User: The target is the calponin-homology domain of Caenorhabditis elegans nuclear anchorage protein 1: KAQKNTFTRWINFHLEEHSSSGRIEDLFEDIRDGVLLCHLIEVLTGEALAVHKGRVSKRVHHIANLTTALTVLRRRGLELINNNAADIADGNPRIVLGLIWQIILHFQ

The starting binder is an antibody Fv: VH: QITLKESGPTLVKPTQTLTLTCTFSGFSGSFSRIAASWIRQPPGKALEWLASIISPRLIMYNPSLKSRLTVTKDTSKNQVVLTMTNMDPVDTATYYCARNDGFRFDYWGQGTLVTVSS VL: DIQMTQSPSSLSTSVGDRVTITCRASQDILNFLAWYQQKPGKAPKLLIYDASTLQSGVASRFSGSGSGTDFTFTISSLQPEDVATYFCQQGYYWPMTFGQGTKLEIK

Where do they meet?

Reply: Every structure and binding effect here is computed; none of these binders has been made or assayed. Numbering is sequential along each chain. Binder residues are marked heavy or light, and the rest are the target's.

The site is mostly helical. Heavy A35, I54 and N100 surround target W101, while heavy F103 lies against target Q3, F7 and L97. The light chain covers target P93 and R94, and its CDR-L3 backbone hydrogen-bonds to target K1 and Q3.

User: What does heavy G102E with light D50Y do?

Reply: The modelled interaction gets much stronger, and this candidate becomes the running best. Heavy E102 rests against W101, which glycine only grazes. Light Y50 stays against R94 but gives up the salt bridge. Better coverage of W101 may outweigh that loss, though neither mutation is isolated.

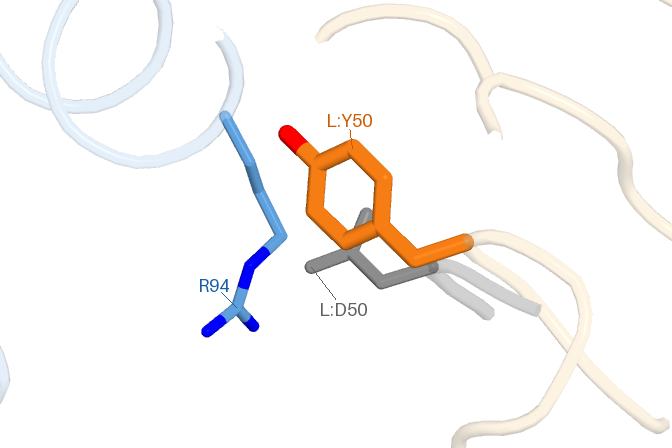
Light D50Y beside target R94, with the old side chain gray, the new one orange and the target blue. Dashes in these pictures mark polar contacts in a single prediction; only those that persist from model to model count as bonds in the text.

User: And heavy S32A/S55T/R104Y?

Reply: These are predicted to improve binding, and all carry forward. Heavy A32 makes a backbone hydrogen bond to Q108, and heavy T55 sits more firmly against that residue than serine does. Heavy 104 has no lasting contact either way. Heavy R33 also gains a hydrogen bond to H106, so the benefit may come from this end of the domain.

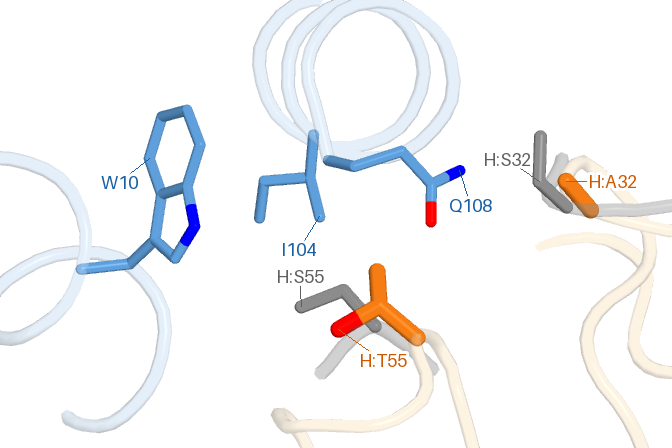
Heavy S55T and S32A with target W10, I104 and Q108.

User: How about light Y49L/G91E?

Reply: Predicted binding is much weaker than for the running best. Light E91 loses glycine's backbone hydrogen bond to Q3, and light L49, in the framework, loses a faint touch on R94. Glutamate may fit poorly where the loop approaches Q3.

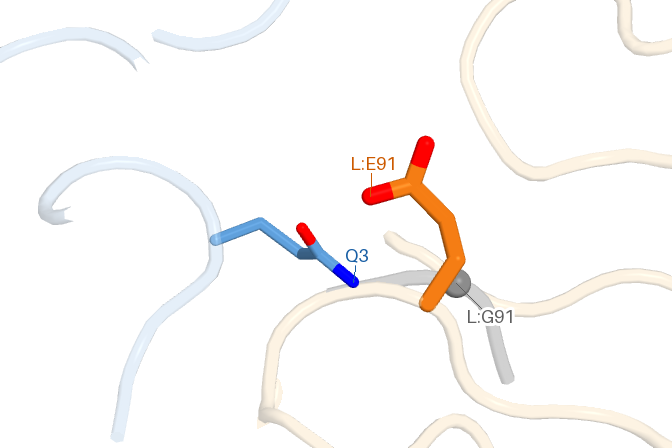
Light G91E beside target Q3.

User: What follows from heavy F103M with light Y50W?

Reply: The pair is expected to reduce affinity. Heavy F103 spans target Q3, F7 and L97, whereas methionine reaches only Q3. Light W50 meets R94 as tyrosine does, making the lost hydrophobic contacts the likelier cause.

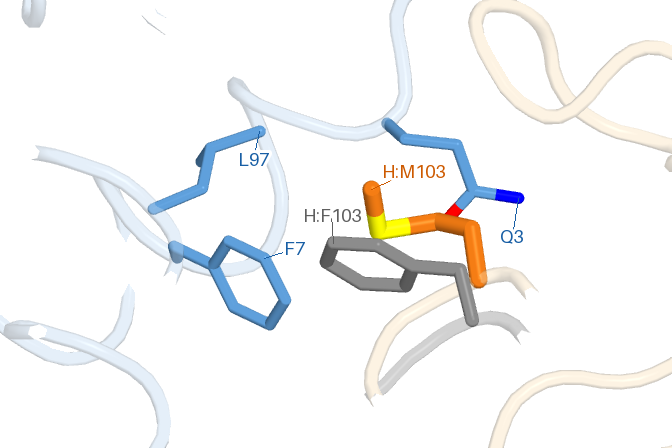
Heavy F103M with target Q3, F7 and L97.

User: What about heavy I54L/E102F/F103L?

Reply: The modelled interaction gets weaker. Heavy L54 keeps W101, and heavy F102 spreads across target F7, L97, G98 and W101, but heavy L103 lets go of F7 and L97. A neighbouring ring apparently cannot stand in for heavy F103.

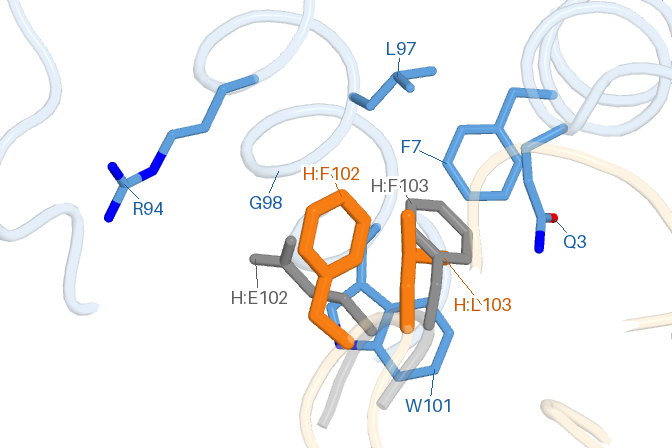
Heavy E102F/F103L with target Q3, F7, L97, G98 and W101.

User: And heavy R57Y with light Y93N?

Reply: This is predicted to impair binding severely. In the running best, light Y93 lies against target K1 and A2, while heavy R57 has no stable partner. The candidate cannot be placed reliably on the target, so there are no new contacts to explain the drop.

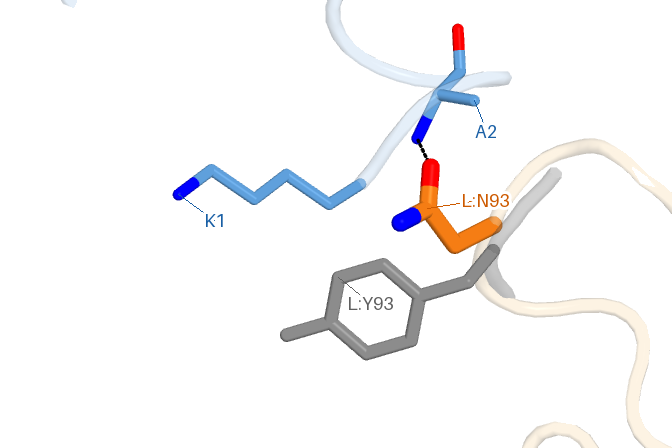
Light Y93N with target K1 and A2.

User: What happens with heavy N100L/Y104Q and light L30Y/Y50D?

Reply: They are expected to enhance affinity, and this becomes the running best. Light D50 restores its salbridge to R94, and heavy E102 now pairs with R94 too, while hydrogen-bonding to target Q102. Heavy L100 offers W101 a nonpolar surface in place of an amide, light Y30 keeps P93, and heavy Q104 stays off the target. Acids around the arginine and leucine against the indole both make chemical sense, but their shares cannot be separated.

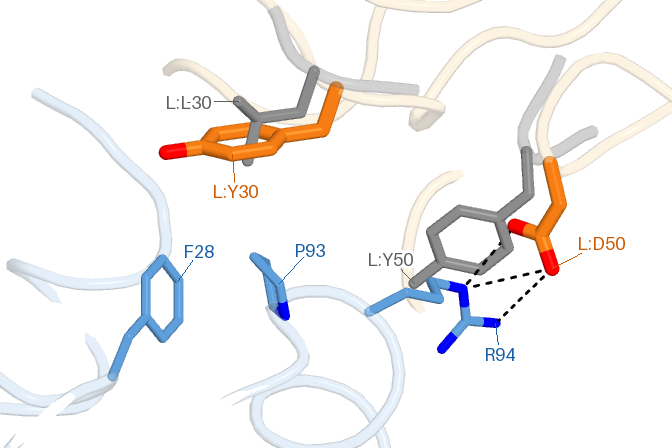
Light L30Y/Y50D with target F28, P93 and R94.

User: How does heavy I54Q with light Y30W/F32Y fare?

Reply: Predicted binding is far weaker, with no dependable bound arrangement. The mutations make a hydrophobic neighbour of W101 polar and enlarge the rings that cover P93. Either change could be responsible.

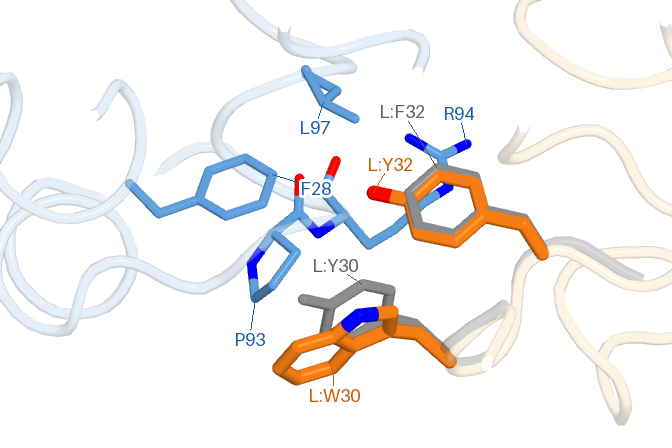
Light Y30W/F32Y, laid onto the earlier design's pose, with target F28, P93, R94 and L97.

User: And heavy F103N with light G91R/Y93G?

Reply: A large loss of affinity is expected, and how the candidate would sit is uncertain. It removes the heavy ring that meets target F7 and L97 and the light ring against target A2, and puts a bulky cation where glycine bonds to Q3. Any of these might disrupt the fit.

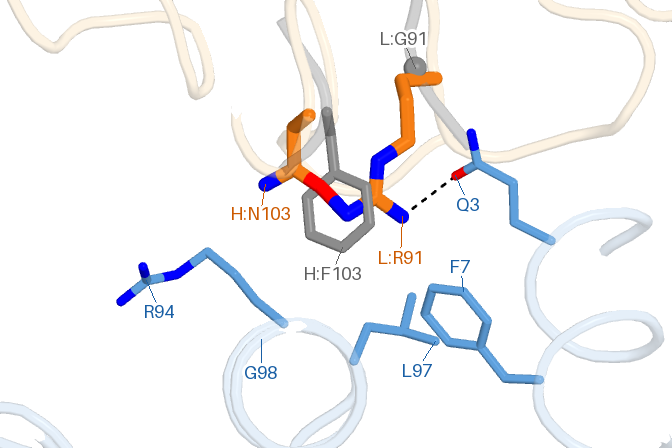
Heavy F103N and light G91R with target Q3, F7, R94 and L97.

User: What of heavy A32H with light W94S?

Reply: The pair is predicted to impair binding. Heavy H32 loses the backbone hydrogen bond to Q108. Light S94 keeps the backbone pairing with K1 but lacks tryptophan's hydrogen bonds to Q3 and T6 and its packing against Q3. Both ends of the target chain thus appear less well held.

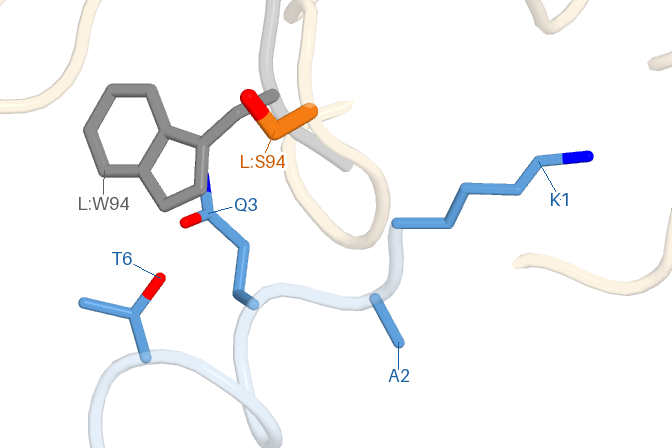
Light W94S with target K1, A2, Q3 and T6.

User: How about heavy A32S/E102Y with light G91N?

Reply: The modelled interaction gets much weaker. Heavy S32 and light N91 retain their backbone hydrogen bonds. Heavy Y102 still meets W101 and bonds to the backbone of target R94 and G98, but the salt bridge and the Q102 bond disappear, as does light W94's bond to Q3. Charge pairing may matter more here than added surface.

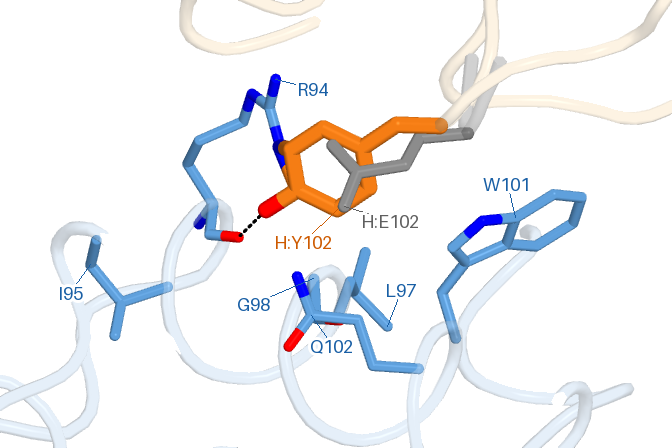
Heavy E102Y with target R94, G98, W101 and Q102.

User: And heavy A35S with light Y30N/W94Y?

Reply: These are expected to reduce affinity sharply. Light N30 only brushes P93, and light Y94 keeps K1 and Q3 but loses the bond to T6. Heavy S35 still meets W101, while heavy E102 loses its bond to target Q102. The cost may be spread across these sites.

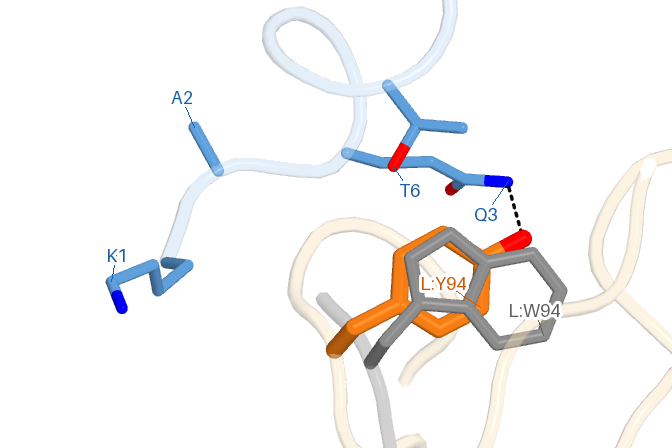
Light W94Y with target K1, A2, Q3 and T6.

User: What does heavy L100Y with light Y30A/Y93D/M96W give?

Reply: Much weaker predicted binding, without a trustworthy model of the complex. The rings against target P93 and A2 are removed, while larger residues replace the leucine at W101 and the methionine near Q3. Lost packing and crowding are both plausible.

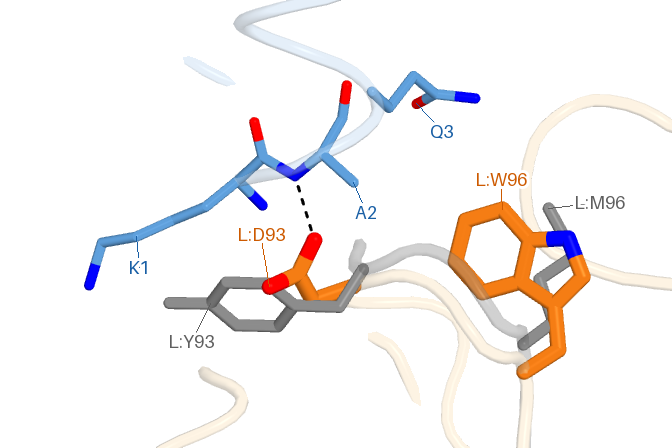
Light Y93D/M96W with target K1, A2 and Q3.

User: What about heavy E102L with light Y92W/Y93F?

Reply: Predicted binding is weaker. Light W92 reaches target F28 and light F93 adds K1. Heavy L102 touches F7 and W101 but cannot reproduce glutamate's bonds to target R94 and Q102, and heavy F103 slips off F7 and R94. The added hydrophobic contact seems insufficient compensation.

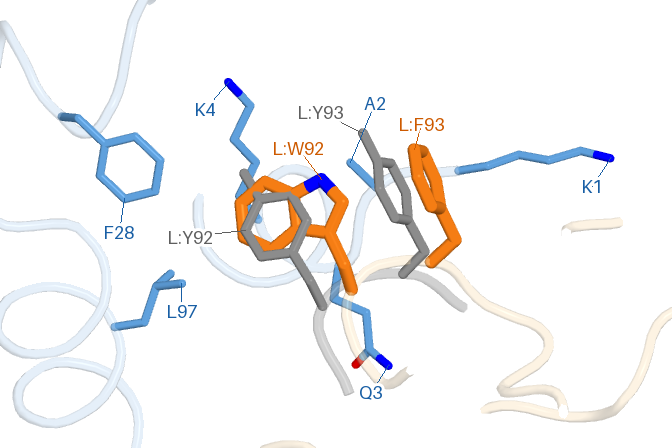
Light Y92W/Y93F with target K1, A2, Q3, F28 and L97.

User: And heavy M60I/E102R with light Y93N?

Reply: This candidate is predicted to impair binding greatly. Heavy R102 puts a positive charge beside target R94, probably turning attraction into repulsion. Light N93 shifts from A2 to K1, light Y92 loses A2 and L97, and heavy I60 gives up a marginal contact with T6.

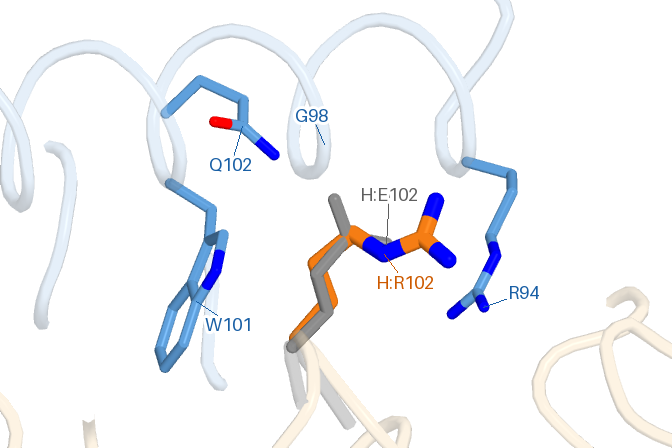
Heavy E102R with target R94, G98, W101 and Q102.

User: How do heavy L58V/L100R and light F32L/G91S compare?

Reply: The modelled interaction gets far weaker. Heavy V58 adds target W10, heavy R100 bonds to Q3, and light S91 keeps its backbone bond. However, light L32 loses the ring's reach to P93 and L97, and heavy F103 leaves F7. Thinner coverage of this hydrophobic patch, or a charge beside W101, may outweigh the gains.

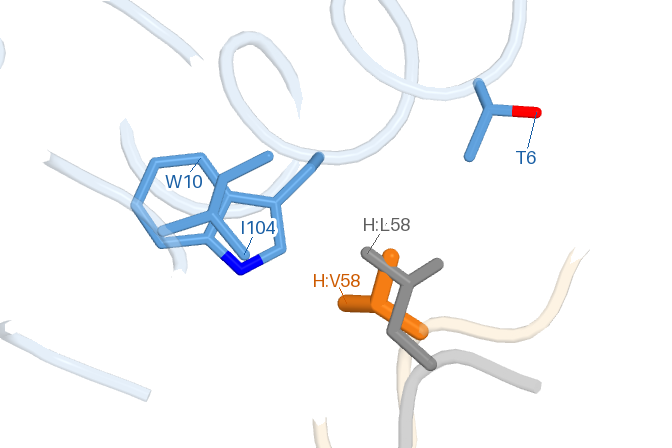
Heavy L58V with target T6, W10 and I104.

User: What about heavy R33L with light F32Y?

Reply: Affinity is expected to fall steeply. Heavy L33 lies against target L105 and H106 but loses arginine's hydrogen bond. Light Y32 keeps L97 while losing P93 and R94, and light Y30 also leaves P93, suggesting that the added hydroxyl is hard to accommodate.

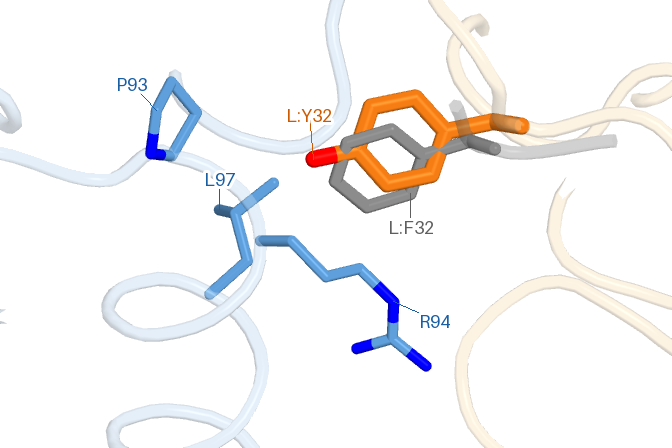
Light F32Y with target P93, R94 and L97.

User: And heavy R33N/E102Q with light Y30G/W94F?

Reply: Predicted binding is much weaker. Heavy Q102 keeps W101 and gains a backbone bond to Q3, but its neutral amide cannot form the R94 salt bridge. Heavy N33 scarcely reaches H106, light G30 leaves P93, and light F94 lacks the hydrogen bonds to Q3 and T6. No single loss can be blamed.

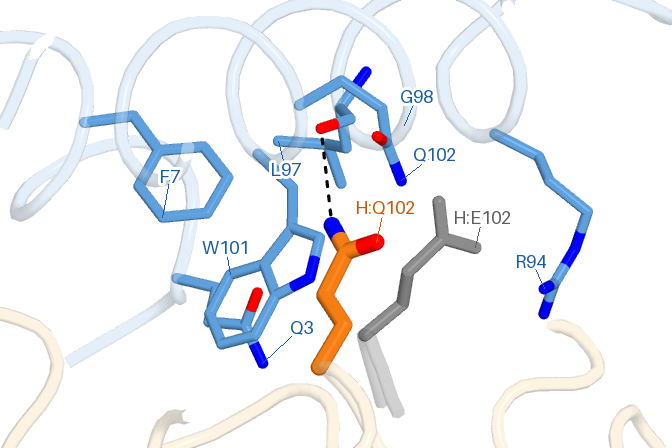
Heavy E102Q with target Q3, R94, W101 and Q102.

User: Which candidate is best overall?

Reply: The one that differs from the start by heavy S32A/S55T/N100L/G102E/R104Q and light L30Y, with light 50 back at aspartate. Its predicted binding is much stronger than the starting binder's, and its interface is modelled with confidence.

Its sequence is: VH: QITLKESGPTLVKPTQTLTLTCTFSGFSGSFARIAASWIRQPPGKALEWLASIITPRLIMYNPSLKSRLTVTKDTSKNQVVLTMTNMDPVDTATYYCARLDEFQFDYWGQGTLVTVSS VL: DIQMTQSPSSLSTSVGDRVTITCRASQDIYNFLAWYQQKPGKAPKLLIYDASTLQSGVASRFSGSGSGTDFTFTISSLQPEDVATYFCQQGYYWPMTFGQGTKLEIK

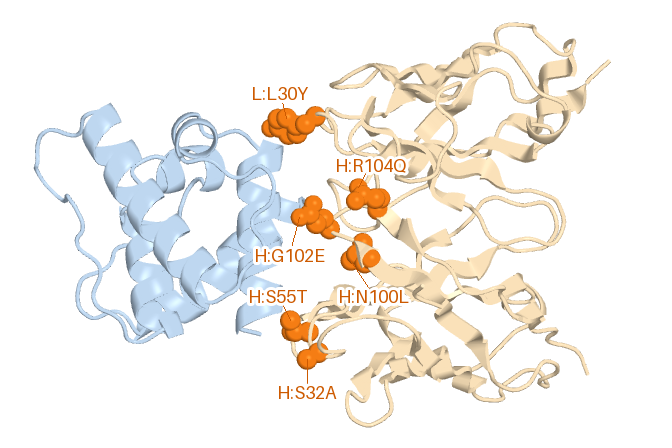
The whole final complex, with the target pale blue, the binder pale orange and side chains that differ from the start as orange spheres.

User: What does this target want from a binder?

Reply: The mutations come in groups, so preferences at single positions are inferences. The predictions favor nonpolar side chains around target W101, from heavy A35, I54 and L100, and phenylalanines at heavy 103 and light 32 over the patch formed by target F7, P93 and L97. Light 30 does best with enough bulk to reach P93. Target R94 is paired with acids at heavy 102 and light 50 in the best candidate, although tyrosine is tolerated at the latter.

At the target's N-terminus, the predictions favor light G91, Y92, Y93 and W94, which combine backbone hydrogen bonds with aromatic packing. At its C-terminus, they favor heavy R33 against H106 and small residues at heavy 32 and 55 beside Q108.

They disfavor a neutral or positive replacement for heavy E102, removing the ring from heavy 103, adding a side chain at light 91, and replacing light F32 or W94, even with another aromatic. Extra contacts elsewhere do not rescue predicted binding in the candidates that make those changes.